# Reading an antibody interface with ribosomal protein uL29

A leucine sits where a loop rich in asparagine meets a helix rich in arginine and lysine, an oily side chain in largely polar surroundings. It marks the site on our target, the bacterial large ribosomal subunit protein uL29. All structures and binding outcomes here are computed, and none has been measured.

Target sequence: MKSTELRDLSVAELVAKEKEMAEELFTMKLRHGLNQLNNPLSIRKARRALARIKTKLAERRREQAL

Starting antibody Fv: VH: QVQLQQSGPRLVRPSQTLSLTCAISGDSISSSNVAWSWIRQSPSRGLEWLGRTYYKGRWFDDYAVSVKSRITVNPDTSRNQFTLQLNSVTPEDTALYYCARIYIDEERDSMYFDYWGQGTLVTVSS VL: QSALTQPASVSGSPGQSITISCTGTSSDIGSGNAVSWYQQHPDKAPKVLLYEDSKRPSGVSSRFSGSKSGNTASLTISGLQAEDQADYHCSSENDYLGSVFGGGTKLTVL

In silico complex, binder last:
């Protein structure tokens, strides 16, 4: 998920995306441990997407506190 | 300019090992942010990714489920080339084989095949 | 069976616009997976036409454009020319399987 795709999401939408990405990342790691993941680069991609979502959420929450 | 030059035999008998080589010029096989892949094309299956090798602190290999039990993709850093080995071939492995570079931009979540070899038609037949 | 679904063929007259679709699953495209497109003339290797859904490499005409919505990506060729007659392939990185391709679309310029 690209940073430009996050810029117009509400806090509620960002929270939903965070949960969705965390669940995908868990599934990928589980399959990887079972030798059932043929694209381990997707784990790196999912971690980066989750980090971008968490960063954007923190930015939005700081904006709300002002 | 990156160029990929393929070589290898064009006829392989059933049960033998298909071996192809892809020589790289204009780039290093150990370059970060790329992967080196093999793809084949047949009328019945179209383009089919087979596997790739790439360097991220160490060498990694990713293989397609359909061939995972029979395939090896090996980097050769001294010759700046990589090879395909496909064991126990059958006539269903008859196809036009390509090597290709995958460019990887992790910041943009982008991966695509930006340079392709010329293709090698491999026939598996008695 | 290809992992991504494309129409087998499309046709158009010079000057027209045509669109080629590429449909997969959520793990193929729908999770925000970047789509790339390749043009292949007879007896030639594929050549990248678009990457990241809609970006053009240097040297690719602005007549080629791309979009993506849900599980479907689209390639549009405007101002159709005879030289556009070729096969067109879409590709993405499936979350679990690795690189996947569409079955290819033969474009005929009438």
């Amino acid at each position: 998920m690209k940073s430009t795709e996050l810029r117009d999401l509400s806090v509620a939408e960002l929270v939903a995306k965070e949960k969705e990405m965390a669940e995908e990342l868990f599934t990928m790691k589980l399959r990887h441990g079972l030798n059932q993941l043929n694209n381990p680069l997707s784990i790196r991609k999912a971690r980066r997407a989750l980090a971008r979502i968490k960063t954007k959420l923190a930015e939005r929450r700081r904006e709300q506190a002002l | 300019q990156v160029q990929l030059q393929q070589s290898g035999p064009r006829l392989v008998r059933p049960s033998q090992t298909l071996s192809l080589t892809c020589a790289i010029s204009g780039d290093s096989i150990s370059s970060s942010n790329v992967a080196w892949s093999w793809i084949r094309q047949s009328p019945s299956r179209g383009l089919e990714w087979l596997g790739r090798t790439y360097y991220k602190g160490r060498w990694f290999d990713d293989y397609a489920v359909s061939v995972k039990s029979r395939i090896t993709v090996n980097p050769d850093t001294s010759r700046n080339q990589f090879t395909l080995q496909l064991n126990s071939v059958t006539p269903e492995d008859t196809a036009l084989y390509y090597c290709a570079r995958i460019y990887i931009d992790e910041e943009r979540d982008s991966m695509y095949f930006d340079y392709w070899g010329q293709g090698t038609l491999v026939t598996v037949s008695s | 069976q290809s992992a991504l679904t494309q129409p087998a063929s499309v046709s158009g007259s010079p000057g027209q616009s045509i669109t080629i679709s590429c449909t997969g699953t959520s793990s193929d495209i729908g999770s925000g997976n970047a789509v790339s497109w390749y043009q292949q003339h007879p007896d030639k290797a594929p050549k990248v036409l678009l990457y990241e859904d809609s970006k053009r490499p240097s040297g690719v005409s602005s007549r080629f454009s791309g979009s993506k919505s849900g599980n479907t990506a689209s390639l549009t060729i405007s101002g159709l020319q005879a030289e556009d007659q070729a096969d067109y392939h879409c590709s993405s990185e499936n979350d679990y399987l690795g690189s996947v391709f569409g079955g290819g679309t033969k474009l005929t310029v009438l």

Numbering is sequential along each chain. Antibody residues are labelled heavy or light, and all others belong to the target.

At the start, that leucine, Leu41, touches heavy Tyr54, heavy Lys56 and heavy Met111. Acidic residues in heavy CDR-H3 pair with target arginines, while light CDR-L3 follows the loop around Asn38 and Asn39.

## Mutant 1

Q: What happens with heavy Ile104Val in CDR-H3 and light Ser31Ala in CDR-L1?

A: The result is a large predicted loss, so the starting design stays. Heavy Ile104 only grazes Leu41, and light Ser31 only grazes Glu24. The mutant cannot be placed reliably on the target, which such faint contacts do not explain.

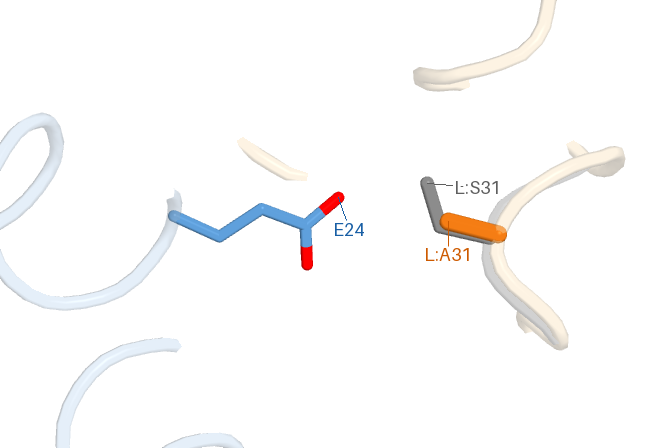
Light Ser31Ala near Glu24, overlaid on the earlier pose, with the old side chain gray, the new one orange and target residues blue. In every panel, a dashed line is a polar contact in that particular model; the description keeps to bonds found in a majority of the models.

## Mutant 2

Q: How does the design respond to heavy Arg108Thr in CDR-H3 and light Gly32Asp in CDR-L1?

A: It makes a predicted gain and becomes the best design so far. Heavy Thr108 rests against Lys2, which the arginine hardly reaches. Light Asp32 hydrogen-bonds through its backbone to Lys45, although its charge lies near the similarly charged Glu24.

Heavy Asp109 takes over the Arg44 salt bridge and Arg48 packing from heavy Glu106, and heavy Lys56 stops packing against Arg44. A more negative antibody may suit this basic surface, but neither mutation can be credited alone.

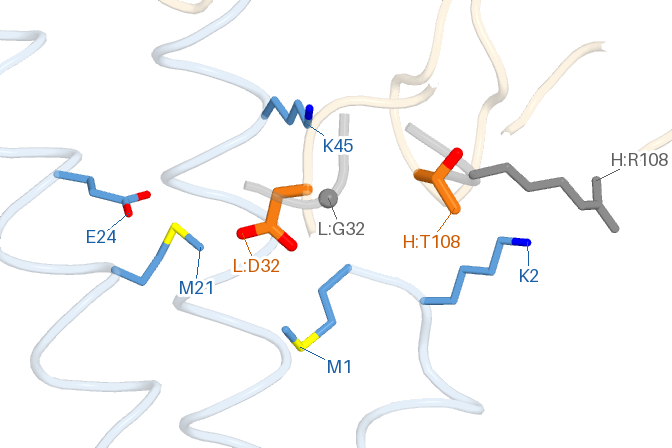
Light Gly32Asp and heavy Arg108Thr, with Lys2, Glu24 and Lys45.

## Mutant 3

Q: What follows from heavy Tyr54Phe in CDR-H2 and light Tyr96Ile in CDR-L3?

A: A large loss is predicted against the best design so far, and neither is kept. Heavy Tyr54 touches Leu41. Light Tyr96 lies across Thr27, Met28, Arg31 and Leu37, its backbone bonding with those of Asn38 and Asn39. The mutant's placement is uncertain, but isoleucine probably cannot cover the same surface as a broad ring.

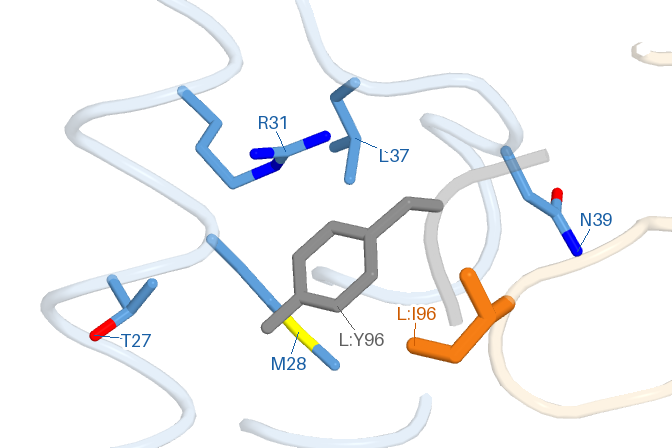
Light Tyr96Ile beside Thr27, Met28, Arg31 and Leu37.

## Mutant 4

Q: How do heavy Met111Tyr in CDR-H3 and light Leu97Asn in CDR-L3 fare?

A: They bring a large predicted loss, leaving mutant 2 ahead. Heavy Met111 sits against Leu41, while light Leu97 only brushes Asn38 and Asn39. No dependable complex emerges. A rigid ring may fit poorly where flexible methionine meets the leucine.

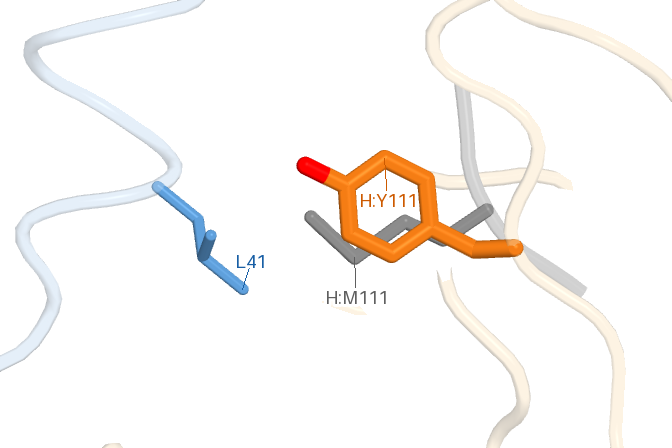
Heavy Met111Tyr next to Leu41.

## Mutant 5

Q: What is the effect of heavy Asp105Asn in CDR-H3 with light Asn94Asp in CDR-L3?

A: The pair gives a predicted gain, and both are carried forward. Heavy position 105 has no lasting target contact in either form, and light position 94 keeps its backbone hydrogen bond to Asn39.

The differences lie elsewhere. Heavy Arg52 shifts its hydrogen bond from Asn39 to the Asn38 backbone, heavy Tyr54 moves from Leu41 to Pro40, and heavy Asp62 meets Asn38. Heavy Lys56 also ends its close approach to the positive Arg44. The benefit may therefore come from a reseated interface.

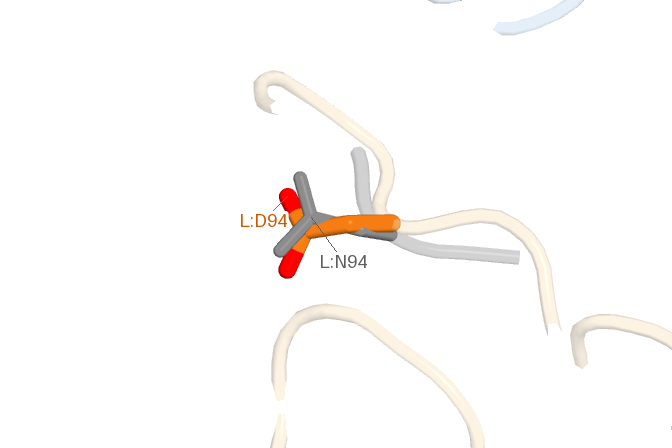
Light Asn94Asp, with no target residue near enough to draw.

## Mutant 6

Q: Where do light Ser31Gly and light Tyr96Asn take the design?

A: They lead to a steep predicted loss, so mutant 5 stands. There, light Ser31 hydrogen-bonds to Lys45 through both backbone and side chain, and light Tyr96 still covers its patch around Met28. The mutant has no trustworthy pose, plausibly because glycine lacks the hydroxyl and asparagine lacks the ring.

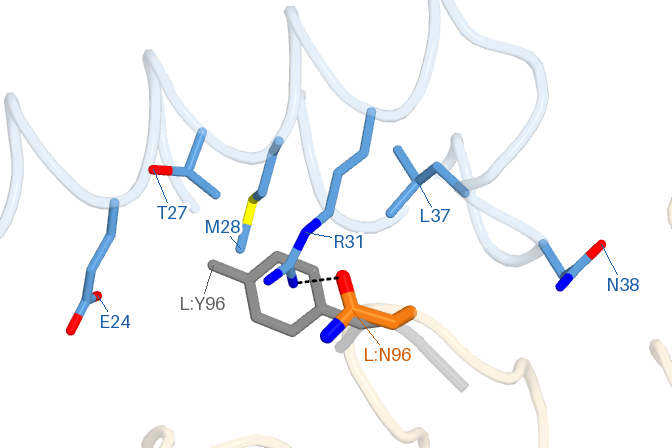
Light Tyr96Asn with Thr27, Met28, Arg31, Leu37 and Asn38.

## Mutant 7

Q: What comes of heavy Thr108Arg and heavy Asp109Ile, neighbours in CDR-H3?

A: A predicted gain makes this the best design so far. Heavy position 108 returns to arginine, with no stable contact before or after. Heavy Asp109 touches Leu41 and forms a salt bridge with Arg48, whereas isoleucine nestles against Leu41, Arg44 and Lys45.

Heavy Glu106 gains contact with Leu41 while losing a backbone hydrogen bond to Arg44, and the heavy Glu107 backbone now bonds to Arg48. Arginine and lysine have long hydrocarbon stems, which may explain how an oily residue suits a charged helix, though the isoleucine is not tested alone.

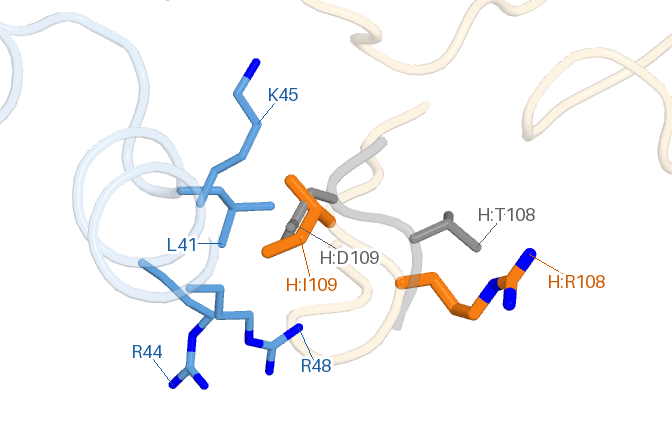
Heavy Asp109Ile and heavy Thr108Arg, with Leu41, Arg44, Lys45 and Arg48.

## Mutant 8

Q: What do heavy Met111Gly and light Leu97Val do?

A: The predicted loss is large, and both are dropped. Heavy Met111 spans Pro40 and Leu41, and the light Leu97 backbone bonds to Asn38. With no reliable structure, we can only infer that glycine leaves a gap or that branched valine disturbs CDR-L3.

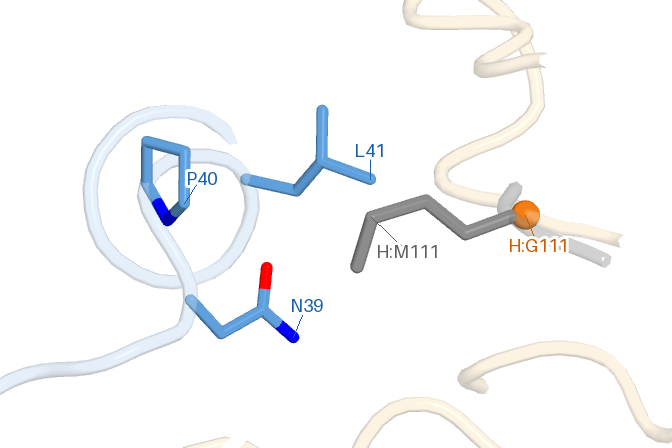
Heavy Met111Gly near Asn39, Pro40 and Leu41.

## Mutant 9

Q: How does heavy Met111Val with light Tyr96His compare with the best design so far?

A: It shows a large predicted loss and is set aside. No convincing pose results. Valine is hydrophobic but may fall short of Pro40 and Leu41. Histidine offers a ring, but a smaller, more polar one that may fit Met28, Arg31 and Leu37 less well.

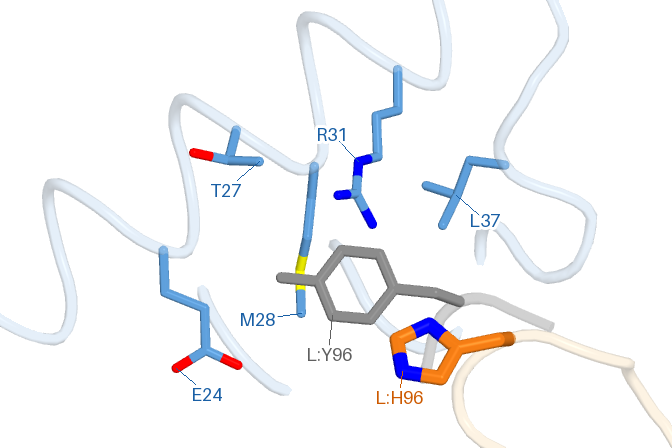
Light Tyr96His facing Met28, Arg31 and Leu37.

## Mutant 10

Q: What happens when light Tyr96Ser and light Leu97Gln are combined?

A: Predicted binding suffers a large loss, and mutant 7 stays. Both original residues bond to Asn38 through their backbones. The replacements keep those atoms, yet the complex becomes uncertain, suggesting that the side chains help hold the backbone in position.

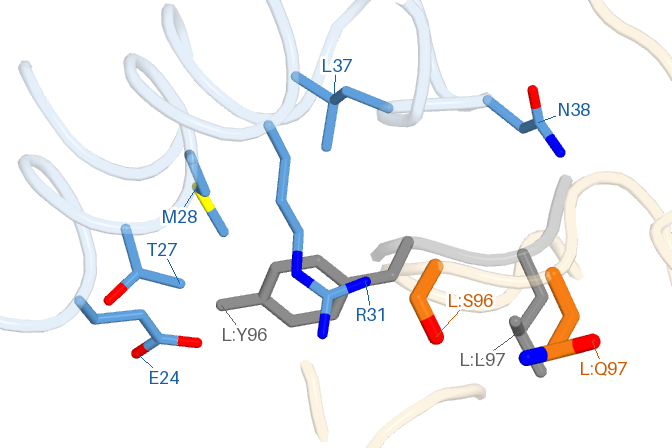
Light Tyr96Ser and light Leu97Gln overlaid on the earlier pose, near Met28, Arg31, Leu37 and Asn38.

## Mutant 11

Q: How do light Ser31Trp and light Tyr96Leu perform?

A: A large predicted loss rules the pair out. Light Trp31 lies against Met21 and Lys45 and keeps the backbone bond to Lys45, but serine's side-chain bond is gone. Light Leu96 retains Arg31 and a backbone bond to Asn38 while giving up Met28 and Leu37.

Nearby, light Asp94 loses its bond to Asn39. Light Asp95 leaves Met28, bonds to the Asn38 backbone, and holds Ser42 by its side chain instead of its backbone. The new contacts apparently do not make up for the old.

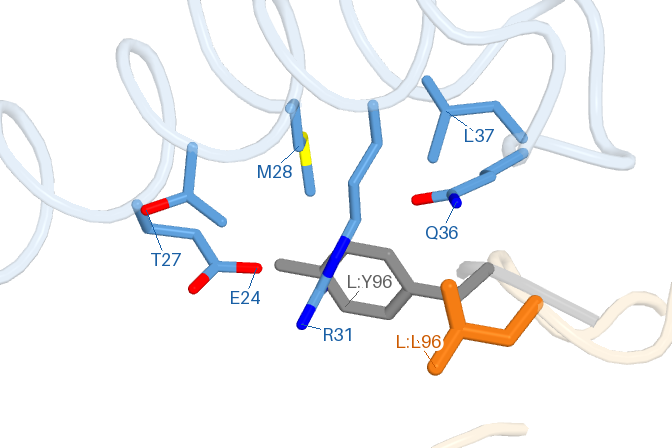
Light Tyr96Leu among Met28, Arg31, Gln36 and Leu37.

## Mutant 12

Q: What results from heavy Tyr54Phe with heavy Glu106Asp in CDR-H3?

A: The outcome is a large predicted loss, and neither is retained. Heavy Phe54 still touches Pro40. Heavy Asp106 keeps the packing and salt bridge with Arg44 but no longer reaches Leu41, and light Tyr96 slips off Leu37. Glutamate's extra length may matter beyond its charge, although the missing tyrosine hydroxyl could contribute.

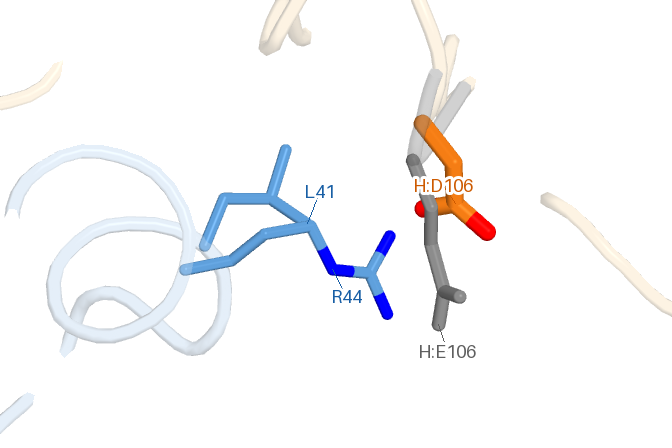
Heavy Glu106Asp beside Leu41 and Arg44.

## Mutant 13

Q: What if heavy Glu106Asp is paired with light Ser31Glu?

A: Relative to mutant 7, which remains ahead, the predicted loss is large. Heavy Asp106 only skims Leu41, Arg44 and Arg48, with no salt bridge. Light Glu31 gives up the hydrogen bonds to Lys45 and lies against Lys2 and Glu5, where the neighbouring negative charges probably repel.

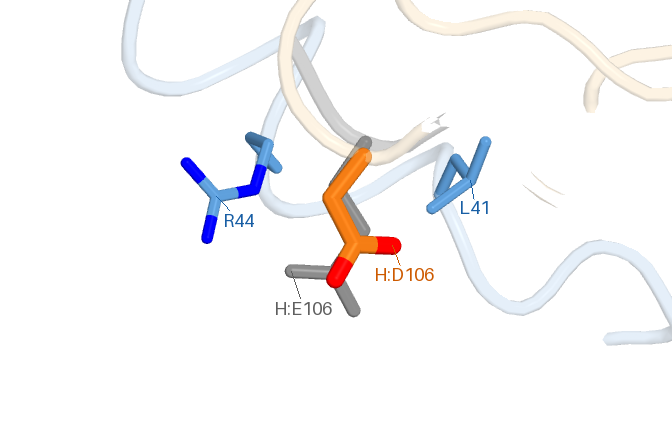
Heavy Glu106Asp shown with Leu41 and Arg44.

## Mutant 14

Q: What do heavy Ile104Val and heavy Ile109Asp bring?

A: They produce a large predicted loss and are not carried forward. Both isoleucines press on Leu41, and heavy Ile109 also meets Arg44 and Lys45. The mutant cannot be positioned with confidence. Shortening one and charging the other likely thins the hydrophobic cover, though earlier designs do accommodate heavy Asp109.

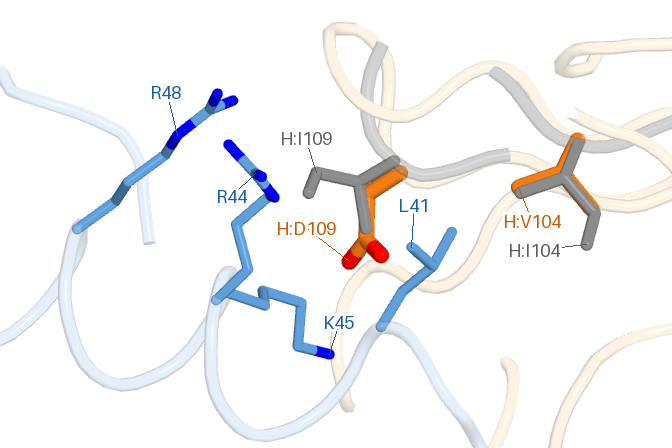
Heavy Ile109Asp and heavy Ile104Val overlaid on the earlier pose, with Leu41, Arg44, Lys45 and Arg48.

## Mutant 15

Q: How does heavy Glu106Asp fare alongside light Tyr96Lys?

A: A large loss is predicted, so the best design so far is unchanged. There is no reliable pose to inspect. Aspartate may lack the reach to Leu41, and lysine would replace the ring on Met28, Arg31 and Leu37 with a positive charge near that arginine.

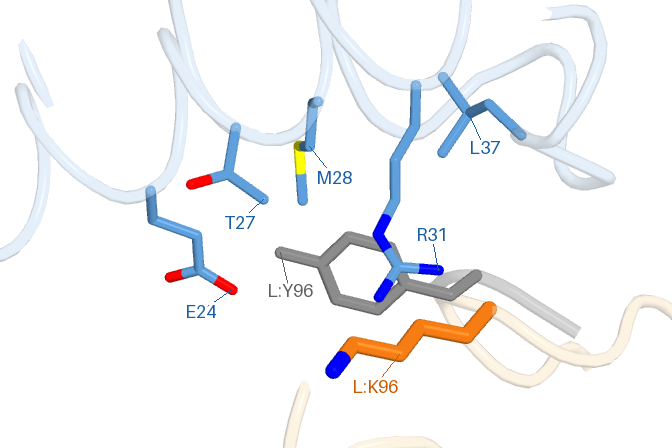
Light Tyr96Lys overlaid on the earlier pose, near Met28, Arg31 and Leu37.

## What the target wants

Mutant 7 is the overall best, with a large predicted gain over the start and a moderately confident interface. It carries heavy Asp105Asn, heavy Asp109Ile, light Gly32Asp and light Asn94Asp.

Final sequence: VH: QVQLQQSGPRLVRPSQTLSLTCAISGDSISSSNVAWSWIRQSPSRGLEWLGRTYYKGRWFDDYAVSVKSRITVNPDTSRNQFTLQLNSVTPEDTALYYCARIYINEERISMYFDYWGQGTLVTVSS VL: QSALTQPASVSGSPGQSITISCTGTSSDIGSDNAVSWYQQHPDKAPKVLLYEDSKRPSGVSSRFSGSKSGNTASLTISGLQAEDQADYHCSSEDDYLGSVFGGGTKLTVL

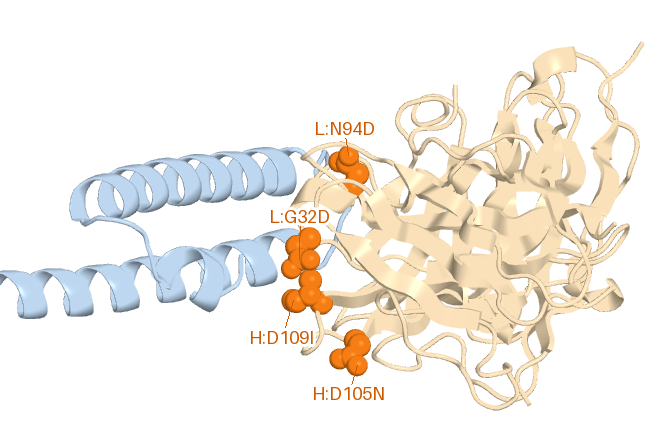
The final complex, with the target pale blue, the antibody pale orange and side chains that differ from the start as orange spheres.

Because every mutant changes two positions, preferences at single positions are inferences. The predictions favor hydrophobic cover over Leu41 from heavy Ile104, heavy Ile109 and heavy Met111, with heavy Tyr54 on Pro40. Beside this cover they favor long acidic side chains, with heavy Glu106 pairing with Arg44 and heavy Glu107 with Arg48.

On Met28, Arg31 and Leu37, they favor the broad ring of light Tyr96, set in a CDR-L3 whose backbone bonds to Asn38 and Asn39. Lys45 takes polar partners: hydrogen bonds from light Ser31 and light Asn33, and a salt bridge from light Asp95.

The predictions argue against shortening heavy Glu106, trimming the side chains around Leu41, or exchanging heavy Met111 for a bulky ring. They also disfavor replacing light Ser31, light Tyr96 or light Leu97. Keeping a residue's charge or hydrophobicity appears insufficient here unless its reach and shape also fit.